The starting design is an antibody Fv whose two chains, VH and VL, sit against a bacterial carrier domain-containing protein.

Target: MPDSEIEPLLDFIRRRLLKQNGVRVDADTPLFERRLIDSINILYLIGYVEKALGRRLTDDEIVMSNFRSARVIATTFLRG

Starting design: VH: QVQLQQSGPELVKPGASVKISCKASGYDFTDYFMSWVKQRPGEGPEWIGRIDLITGDTSSTGKFKDKATLTADKSSNTAYIHLSSLTSEDSAVYFCAREALLGALHYWGQGTTLTVSS VL: DIQMTQSPASLSASVGEAVTITCRLSENVLTLLAWYQQKQGKSPQLLVYRSDYLAEGVPSRFSGSGSGTQFSLKINSLQPEDFGTYYCQHLFQPPRTFGGGTKLEIK

Co-folded model of the target and the binder:
């Protein structure tokens, strides 16, 4: 998936969730290993994905491996 | 099938230390946090803290910061709580529980009874 | 720490009745609240998370509601297996404290 198709998700992450100067996030930035995501941020990130999908995510979909980067989130949930 | 199997009951003297294990199976160990909960007889659960199994970072209730140390061994899918300088106030059942990304404790271990008796 | 006030502390009800348990919090936790049921001598079991999502396998007679600082768990048409103790827990920033509990007994 090209980076340009991930850009709305990246914009959401940068502007609404992180809000920190000096932290660069791209499509492959590891969100948990870099300690960029807390419980509030993950709730809003899941909300973004659910709005884009038009459905609630299940417990087995809401796991760290499915949310580890913007590319993984987009590839897993937002294709097509 | 998700399972959290805890080590057996412990009877220890005041001032000792103990390490309780929690072996996880049936899921990808690093997909979740592991939380620990204390429950004294007749009382409600008390959240001790959690460990992030990707980074090793821990977060805990201030009351437990010098009492409890949370660790994990990813190669064996096992989380541990180390309790130090034990007193009778530490006598309780200790649970591990798998913490979802949104914080819910969906699966719990069977509990480990700790008795601190002189 | 977020203070949690769970009410009532105890409740007697008959099979077939409906009951509601409430949890009030000192801070806004958005929808980040869970409910658990605990039988004597057993581990707690998750009933509801994200305020109103039923955990898998939980009967539809259970429902959660609320956001912010006030949440409720409702049990419609109580069954014999529903008696036990119920706890709320906020899922906001650590420490993730529990409510004081509601003991639900058969009348």
């Amino acid at each position: 998936m090209p980076d340009s198709e991930i850009e709305p998700l990246l914009d959401f992450i940068r502007r609404r969730l992180l809000k920190q100067n000096g932290v660069r996030v791209d499509a492959d930035t590891p969100l948990f290993e870099r300690r960029l995501i807390d419980s509030i941020n993950i709730l809003y990130l899941i909300g973004y994905v659910e709005k884009a999908l038009g459905r609630r995510l299940t417990d087995d979909e809401i796991v760290m491996s499915n949310f580890r980067s913007a590319r993984v989130i987009a590839t897993t949930f937002l294709r097509g | 099938q998700v399972q959290l199997q805890q080590s057996g009951p412990e009877l220890v003297k005041p001032g000792a230390s103990v390490k309780i294990s929690c072996k996880a199976s049936g899921y990808d160990f690093t997909d979740y946090f592991m939380s620990w909960v204390k429950q004294r007889p007749g009382e409600g659960p008390e959240w001790i803290g959690r460990i992030d199994l990707i980074t090793g970072d821990t977060s805990s209730t201030g009351k437990f910061k010098d009492k409890a140390t949370l660790t994990a061994d990813k190669s064996s899918n096992t989380a541990y709580i180390h309790l130090s300088s034990l007193t009778s106030e530490d006598s309780a059942v200790y649970f591990c529980a798998r913490e979802a990304l949104l914080g819910a404790l969906h699966y719990w271990g069977q509990g480990t009874t700790l008795t601190v008796s002189s | 720490d977020i203070q949690m006030t769970q009410s009532p502390a105890s409740l007697s009800a008959s099979v077939g009745e409906a009951v509601t348990i409430t949890c009030r919090l000192s801070e806004n936790v958005l929808t980040l609240l869970a409910w658990y049921q605990q039988k004597q001598g057993k581990s707690p079991q998750l009933l509801v998370y994200r305020s109103d999502y039923l955990a898998e396998g939980v009967p539809s007679r259970f429902s959660g509601s609320g956001s912010g600082t006030q949440f409720s768990l409702k049990i419609n048409s109580l069954q014999p297996e529903d008696f036990g103790t119920y706890y709320c827990q906020h899922l906001f920033q650590p420490p993730r404290t529990f409510g004081g509990g509601t003991k639900l007994e058969i009348k």

Numbering runs sequentially along each chain, and residues without a VH or VL label belong to the target. The structures and binding effects described here may be plausible, but all are computed, not measured.

In CDR-H3, VH Leu101 nestles among Phe32, Ile42, Ile62, Val63, Met64 and Phe67, while VH Leu102 meets helical residues Ile42, Leu43 and Ile46. CDR-H1 follows Val63 through Ser65, CDR-H2 reaches Arg35, and VL covers Ile40, Leu43, Arg56 and Asp59. Each variant is compared with the working design, the best so far.

I'm planning VL Asp52→Ser, at a CDR-L2 residue that forms a salt bridge with Arg56. What happens to binding?

Prediction: Binding decreases. Serine makes no steady contact, probably because it is short and lacks the charge that attracts arginine.

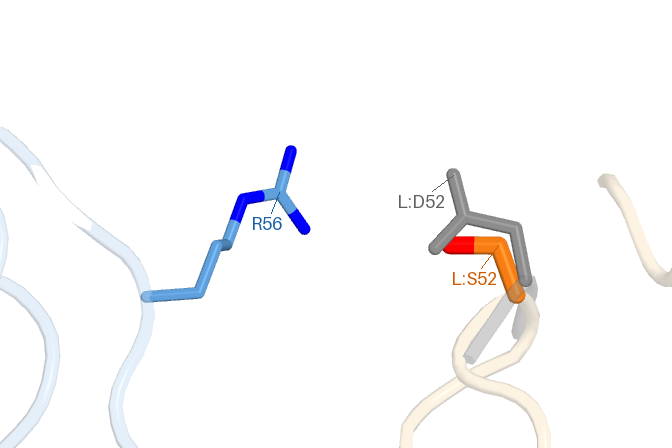
VL Asp52→Ser near Arg56, with the old side chain gray, the new one orange and the target blue. Here and below, any dashes link polar atoms that lie close in one sampled model; only those that persist from model to model count as bonds in the text.

VH His106 in CDR-H3 hydrogen-bonds to Asp59, and VL Arg96 in CDR-L3 grazes Ser39. How would VH His106→Asp + VL Arg96→Phe change engagement?

Prediction: Engagement weakens. Neither replacement holds a contact. An aspartate facing Asp59 may be repelled, though either swap could be responsible.

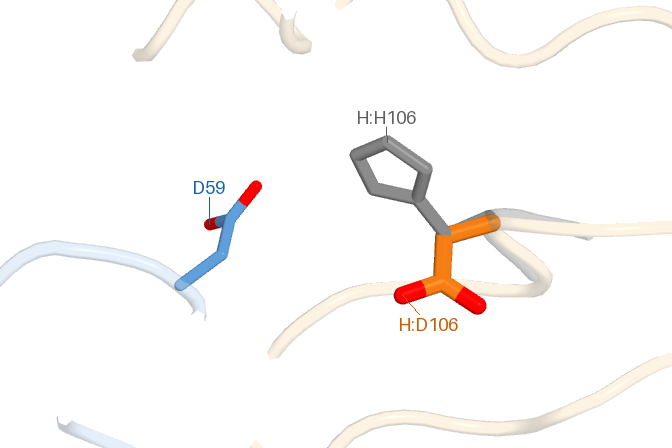
VH His106→Asp near Asp59.

In CDR-H1, VH Thr30 brushes Met64 and VH Tyr32 rests on Val63; in CDR-L1, VL Leu30 and VL Leu32 meet Leu43. How does VH Thr30→Phe + VH Tyr32→Ile + VL Leu30→Glu + VL Leu32→Ile alter the interaction?

Prediction: It is greatly diminished. No reliable binding arrangement emerges, so there are no new contacts to interpret. Disturbing two loops, with a charge introduced near greasy Leu43, may be too much.

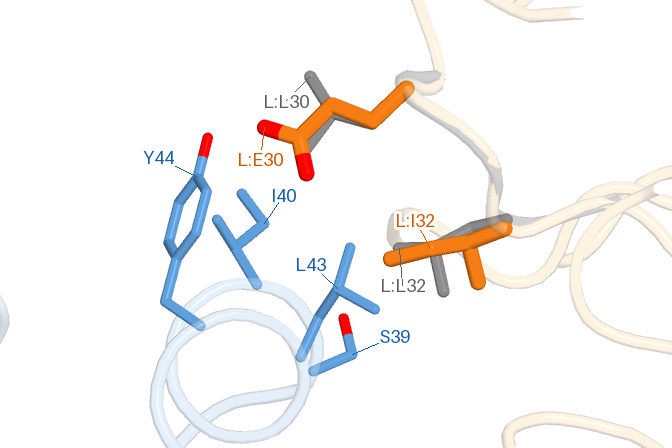
VL Leu32→Ile and VL Leu30→Glu, overlaid on the working design's pose near Ser39, Ile40, Leu43 and Tyr44.

Would VH Tyr32→Trp + VH Leu101→Asn, replacing the ring on Val63 and the leucine in the hydrophobic cluster, make a weaker binder?

Prediction: Yes, a weaker one. The tryptophan keeps Val63 and adds Asp60. The asparagine hydrogen-bonds to the Ile62 backbone but loses Phe32, Val63 and Phe67, suggesting that a polar group poorly replaces nonpolar packing here.

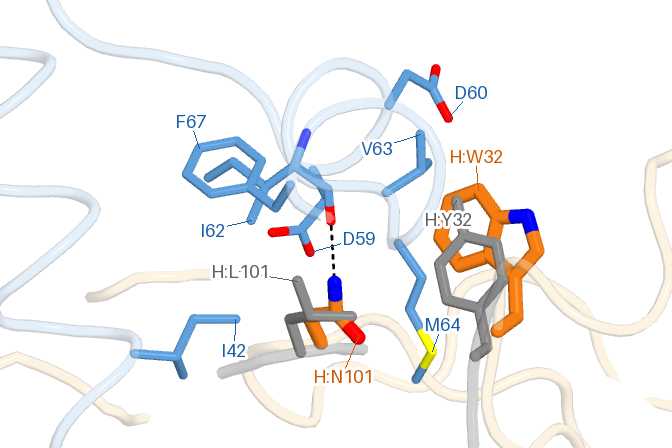
VH Leu101→Asn and VH Tyr32→Trp near Ile42, Asp60, Ile62, Val63 and Met64.

VH Thr55 in CDR-H2 lies against Arg35, VH Leu101 occupies the cluster, and VH His106 and framework residue VL Tyr49 meet Asp59. Should I worry about VH Thr55→Ile + VH Leu101→Val + VH His106→Leu + VL Tyr49→Arg?

Prediction: Yes, binding worsens. The arginine gains a salt bridge with Asp59, but the new leucine cannot hydrogen-bond there, the valine misses Phe67, and the isoleucine only skims Glu33 and Arg35. These losses may together outweigh the gain.

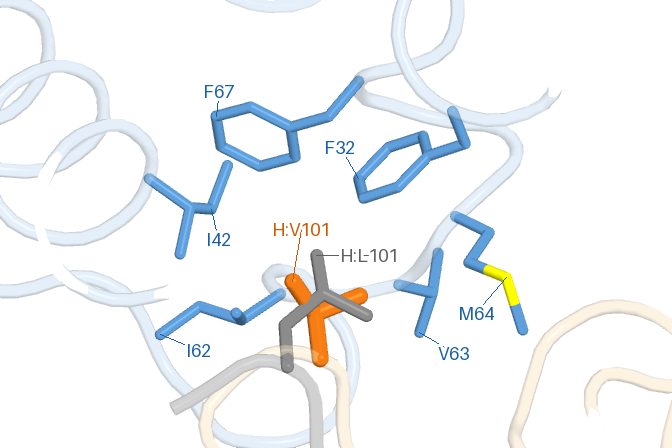
VH Leu101→Val among Phe32, Ile42, Ile62, Val63, Met64 and Phe67.

Next is VH Asp52→Asn, at a CDR-H2 position with no steady target contact. What happens to binding?

Prediction: Binding increases, and this becomes the working design. The asparagine has no steady contact either, so contacts do not explain the gain. Shedding a charge near the hydrophobic interface might help.

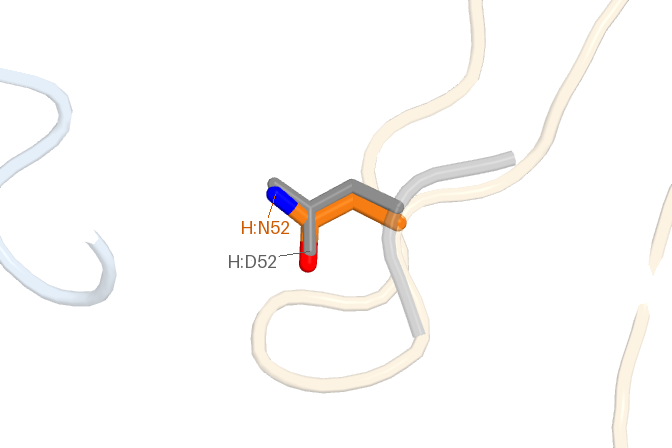
VH Asp52→Asn, with no target residue close enough to draw.

VH Asp31 in CDR-H1 touches Val63 and hydrogen-bonds to the Met64 backbone and to Ser65. How would VH Asp31→Asn change engagement?

Prediction: Engagement is about the same, and the aspartate stays. Asparagine preserves all these contacts, so shape and hydrogen bonding seem to matter more than charge here.

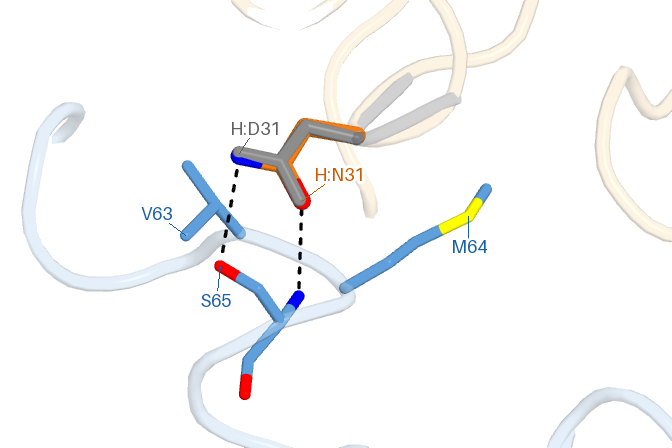
VH Asp31→Asn beside Val63, Met64 and Ser65.

VH Asp57 in CDR-H2 pairs with Arg35, VH Leu102 touches Leu43 and Ile46, and VL Asp52 and VL Tyr53 in CDR-L2 engage Arg56. How does VH Asp57→Glu + VH Leu102→Val + VL Asp52→Tyr + VL Tyr53→Trp alter the interaction?

Prediction: It is diminished. Glutamate keeps the Arg35 bridge and tryptophan stays against Arg56, but valine scarcely reaches the helix. The new tyrosine forfeits the Arg56 bridge, a likely cost given the earlier serine result.

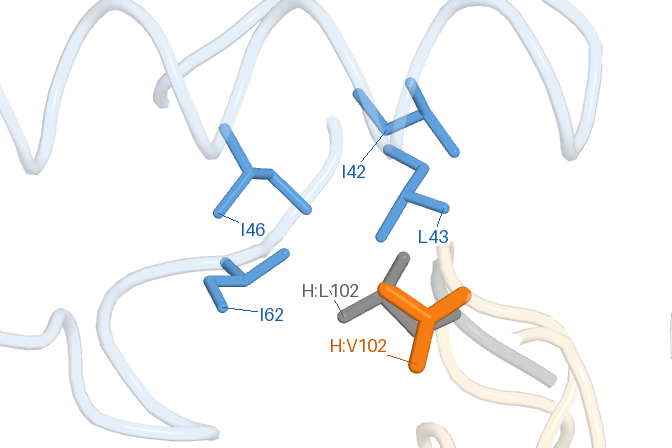
VH Leu102→Val near Ile42, Leu43, Ile46 and Ile62.

VH Phe33 in CDR-H1 leans on Met64, and VL Tyr53 on Arg56. Does VH Phe33→Tyr + VL Tyr53→Ile make a weaker binder?

Prediction: No, a stronger one, and both swaps enter the working design. Each position keeps its partner, while VH Ala100 gains contact with Asp59 and some packing on Leu43 and Phe67 disappears. This variant alone cannot show which swap helps.

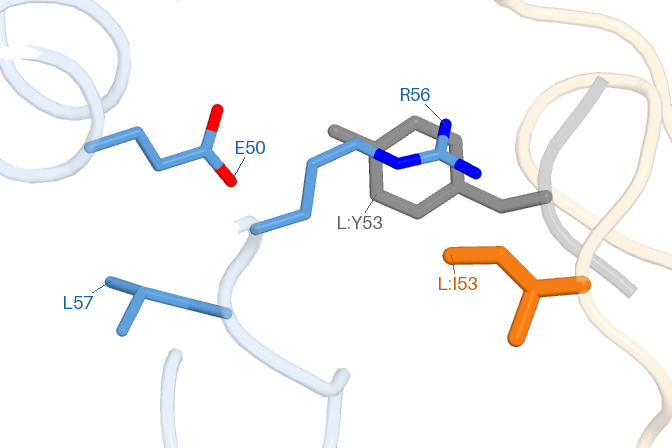
VL Tyr53→Ile near Glu50, Arg56 and Leu57.

VH Tyr33 now lies against Met64. Should I worry about reverting it alone, with VH Tyr33→Phe?

Prediction: Yes, binding worsens. Phenylalanine still meets Met64, but VH Ala100 and VL Tyr49 lose interactions with Asp59. The hydroxyl evidently matters, perhaps by influencing how the Fv sits, since it shows no hydrogen bond to the target.

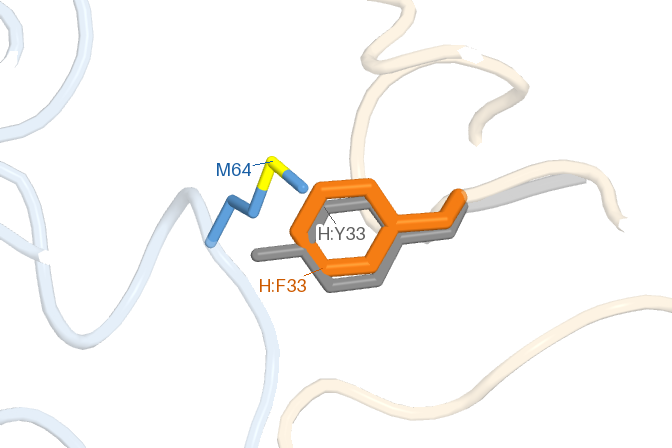
VH Tyr33→Phe beside Met64.

Suppose I introduce VH Tyr33→Phe + VL Tyr49→Arg, changing the ring on Met64 and a tyrosine that touches Asp59 and hydrogen-bonds to its backbone. What happens to binding?

Prediction: Binding decreases. Arginine forms a salt bridge with Asp59 and bonds to the Leu57 backbone, but VH His106 lets go of Asp59. The new bridge apparently cannot offset the unfavorable reversion.

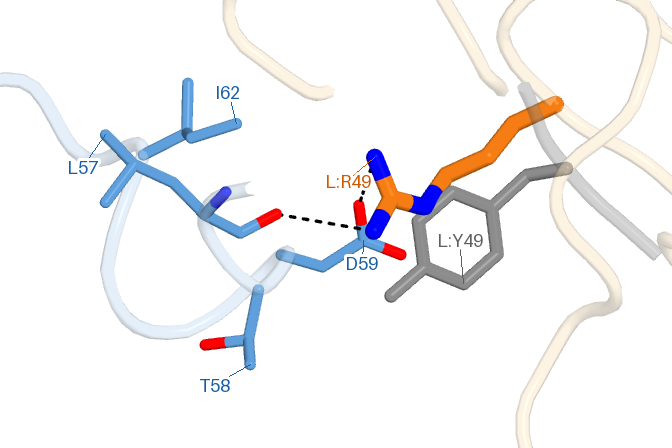
VL Tyr49→Arg near Leu57, Thr58, Asp59 and Ile62.

VH His106 both touches and hydrogen-bonds to Asp59. How would VH His106→Asp alone change engagement?

Prediction: Engagement weakens. The aspartate holds no contact, and neighboring interactions with Asp59 also fade. With the swap isolated, repulsion between two acids becomes a more convincing explanation.

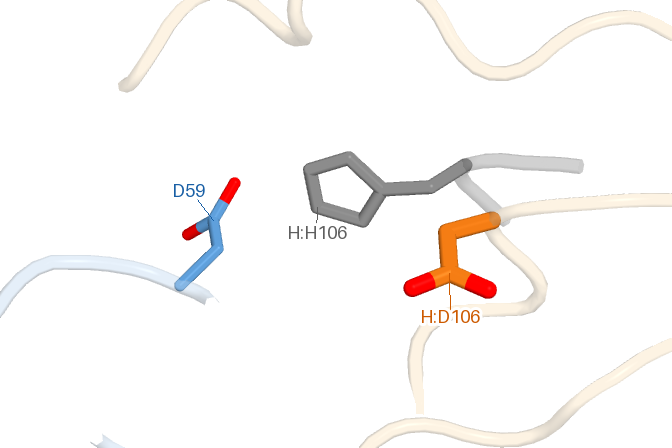
VH His106→Asp, as a single swap, near Asp59.

VH Arg50 in CDR-H2 grazes Ser39, and VH Leu101 now contacts Ile62, Val63 and Met64. How does VH Arg50→Thr + VH Leu101→His alter the interaction?

Prediction: It is sharply diminished. Threonine makes no steady contact, while histidine keeps the leucine's partners and adds Phe32 and Ile42. A polar ring may suit this greasy site poorly, though losing the arginine could also matter.

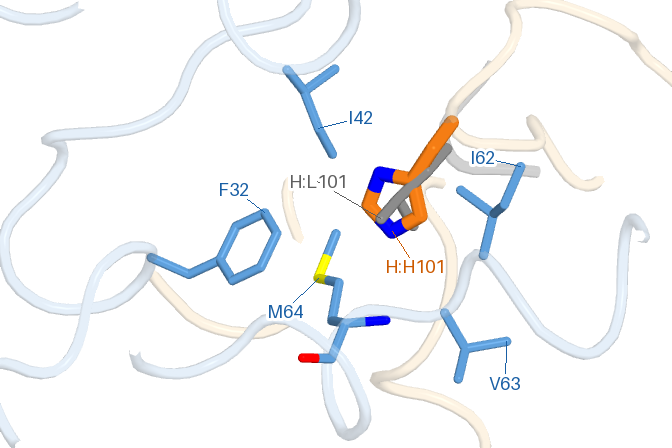
VH Leu101→His among Phe32, Ile42, Ile62, Val63 and Met64.

Would VH Leu101→Phe, replacing that same leucine against Ile62, Val63 and Met64, make a weaker binder?

Prediction: Yes, much weaker. The ring leaves Ile62 and Val63 for Phe32, Ile37, Asp38, Ser39 and Ile42, and VH Asp31 loses its backbone bond to Met64. Phenylalanine is hydrophobic but probably the wrong size and shape.

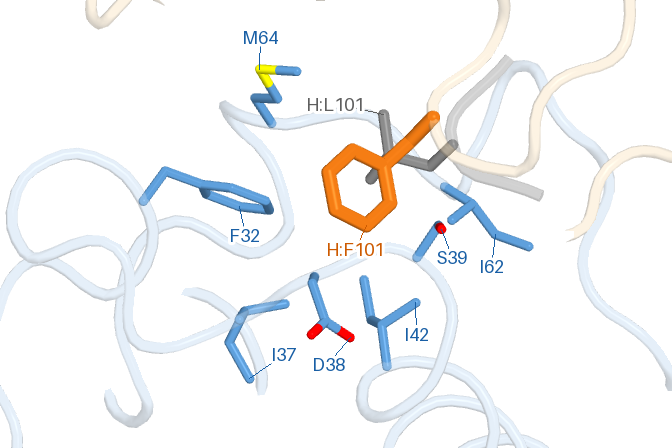
VH Leu101→Phe near Phe32, Ile37, Asp38, Ser39, Ile42, Ile62 and Met64.

VH Ile54 in CDR-H2 touches Phe32, Glu33 and Met64; VH Ala100 touches Asp59; VH Leu102 touches Ile46 and Ile62; and VL Thr31 in CDR-L1 has no steady partner. Should I worry about VH Ile54→Leu + VH Ala100→Gly + VH Leu102→Thr + VL Thr31→Ile?

Prediction: No, binding improves, and the working design takes all four. The leucine contacts Phe32, Met64 and Arg68, the isoleucine reaches Leu43, and VH Asn52 now meets Met64. The glycine and threonine contribute little contact, and VH His106 leaves Asp59. Better nonpolar packing may compensate, but no single swap can be credited.

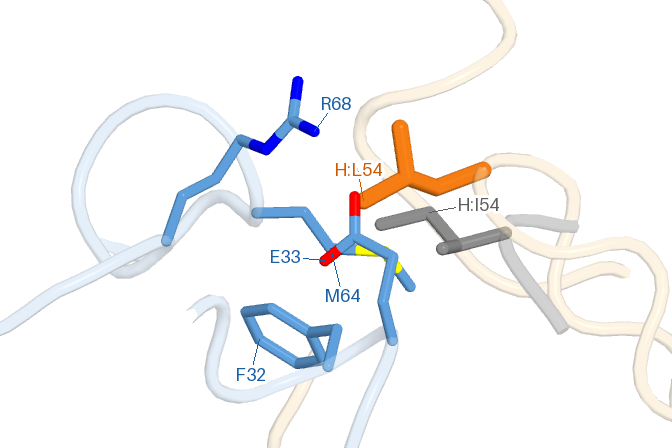
VH Ile54→Leu near Phe32, Glu33, Met64 and Arg68.

VH Leu54 sits on Phe32, Met64 and Arg68, and VH Thr102 skims Ser39, Ile42 and Ile46. VL Tyr49 hydrogen-bonds to Asp59, while VL Phe92 in CDR-L3 contacts Ser39 and Ile40. What happens to binding with VH Leu54→Lys + VH Thr102→Ile + VL Tyr49→Phe + VL Phe92→Trp?

Prediction: Binding decreases greatly. Lysine touches only Glu33, isoleucine just brushes Ile46, and phenylalanine cannot hydrogen-bond to Asp59, although tryptophan keeps both partners. Putting a charge by the Phe32–Met64 patch and Arg68 is one plausible cause.

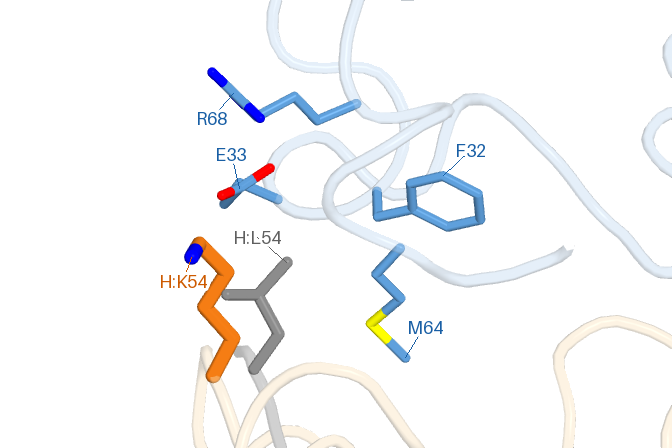
VH Leu54→Lys near Phe32, Glu33, Met64 and Arg68.

The best design overall carries VH Phe33→Tyr + VH Asp52→Asn + VH Ile54→Leu + VH Ala100→Gly + VH Leu102→Thr + VL Thr31→Ile + VL Tyr53→Ile. It has a confidently modelled interface and is predicted to bind far better than the start.

Final design: VH: QVQLQQSGPELVKPGASVKISCKASGYDFTDYYMSWVKQRPGEGPEWIGRINLLTGDTSSTGKFKDKATLTADKSSNTAYIHLSSLTSEDSAVYFCAREGLTGALHYWGQGTTLTVSS VL: DIQMTQSPASLSASVGEAVTITCRLSENVLILLAWYQQKQGKSPQLLVYRSDILAEGVPSRFSGSGSGTQFSLKINSLQPEDFGTYYCQHLFQPPRTFGGGTKLEIK

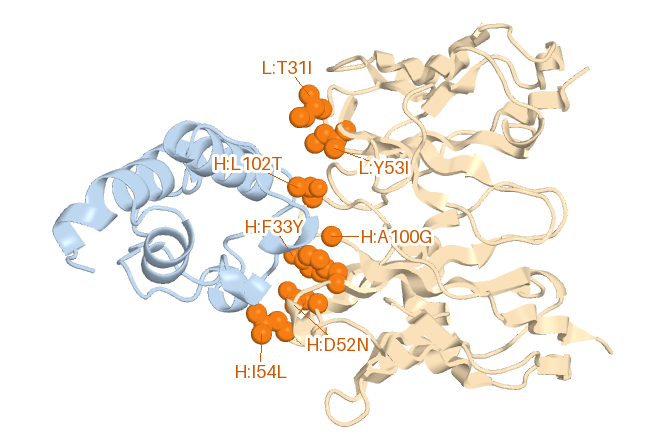
The final complex, with the target pale blue, the binder pale orange and side chains that differ from the start as orange spheres.

For this target, the predictions favor well-fitted nonpolar packing with polar contacts around it. Leucine at VH 101 fits among Phe32, Ile42, Ile62, Val63 and Met64. Around Met64, single swaps support tyrosine at VH 33 and asparagine at VH 52, while leucine at VH 54 belongs to a favorable combination. VL Ile31, VL Leu32 and VL Phe92 provide hydrophobic cover for Ile40 and Leu43. At the edges, the favored design keeps VH Asp31 bonding to Met64 and Ser65 (asparagine serves about as well), VH Asp57 paired with Arg35, and VL Tyr49 bonding to Asp59.

The predictions argue against phenylalanine at VH 101, aspartate at VH 106, and giving up VL Asp52, which pairs with Arg56 in earlier designs. Less certainly, because they appear only in combinations, they also disfavor smaller or polar residues at VH 101, lysine at VH 54 and arginine at VL 49.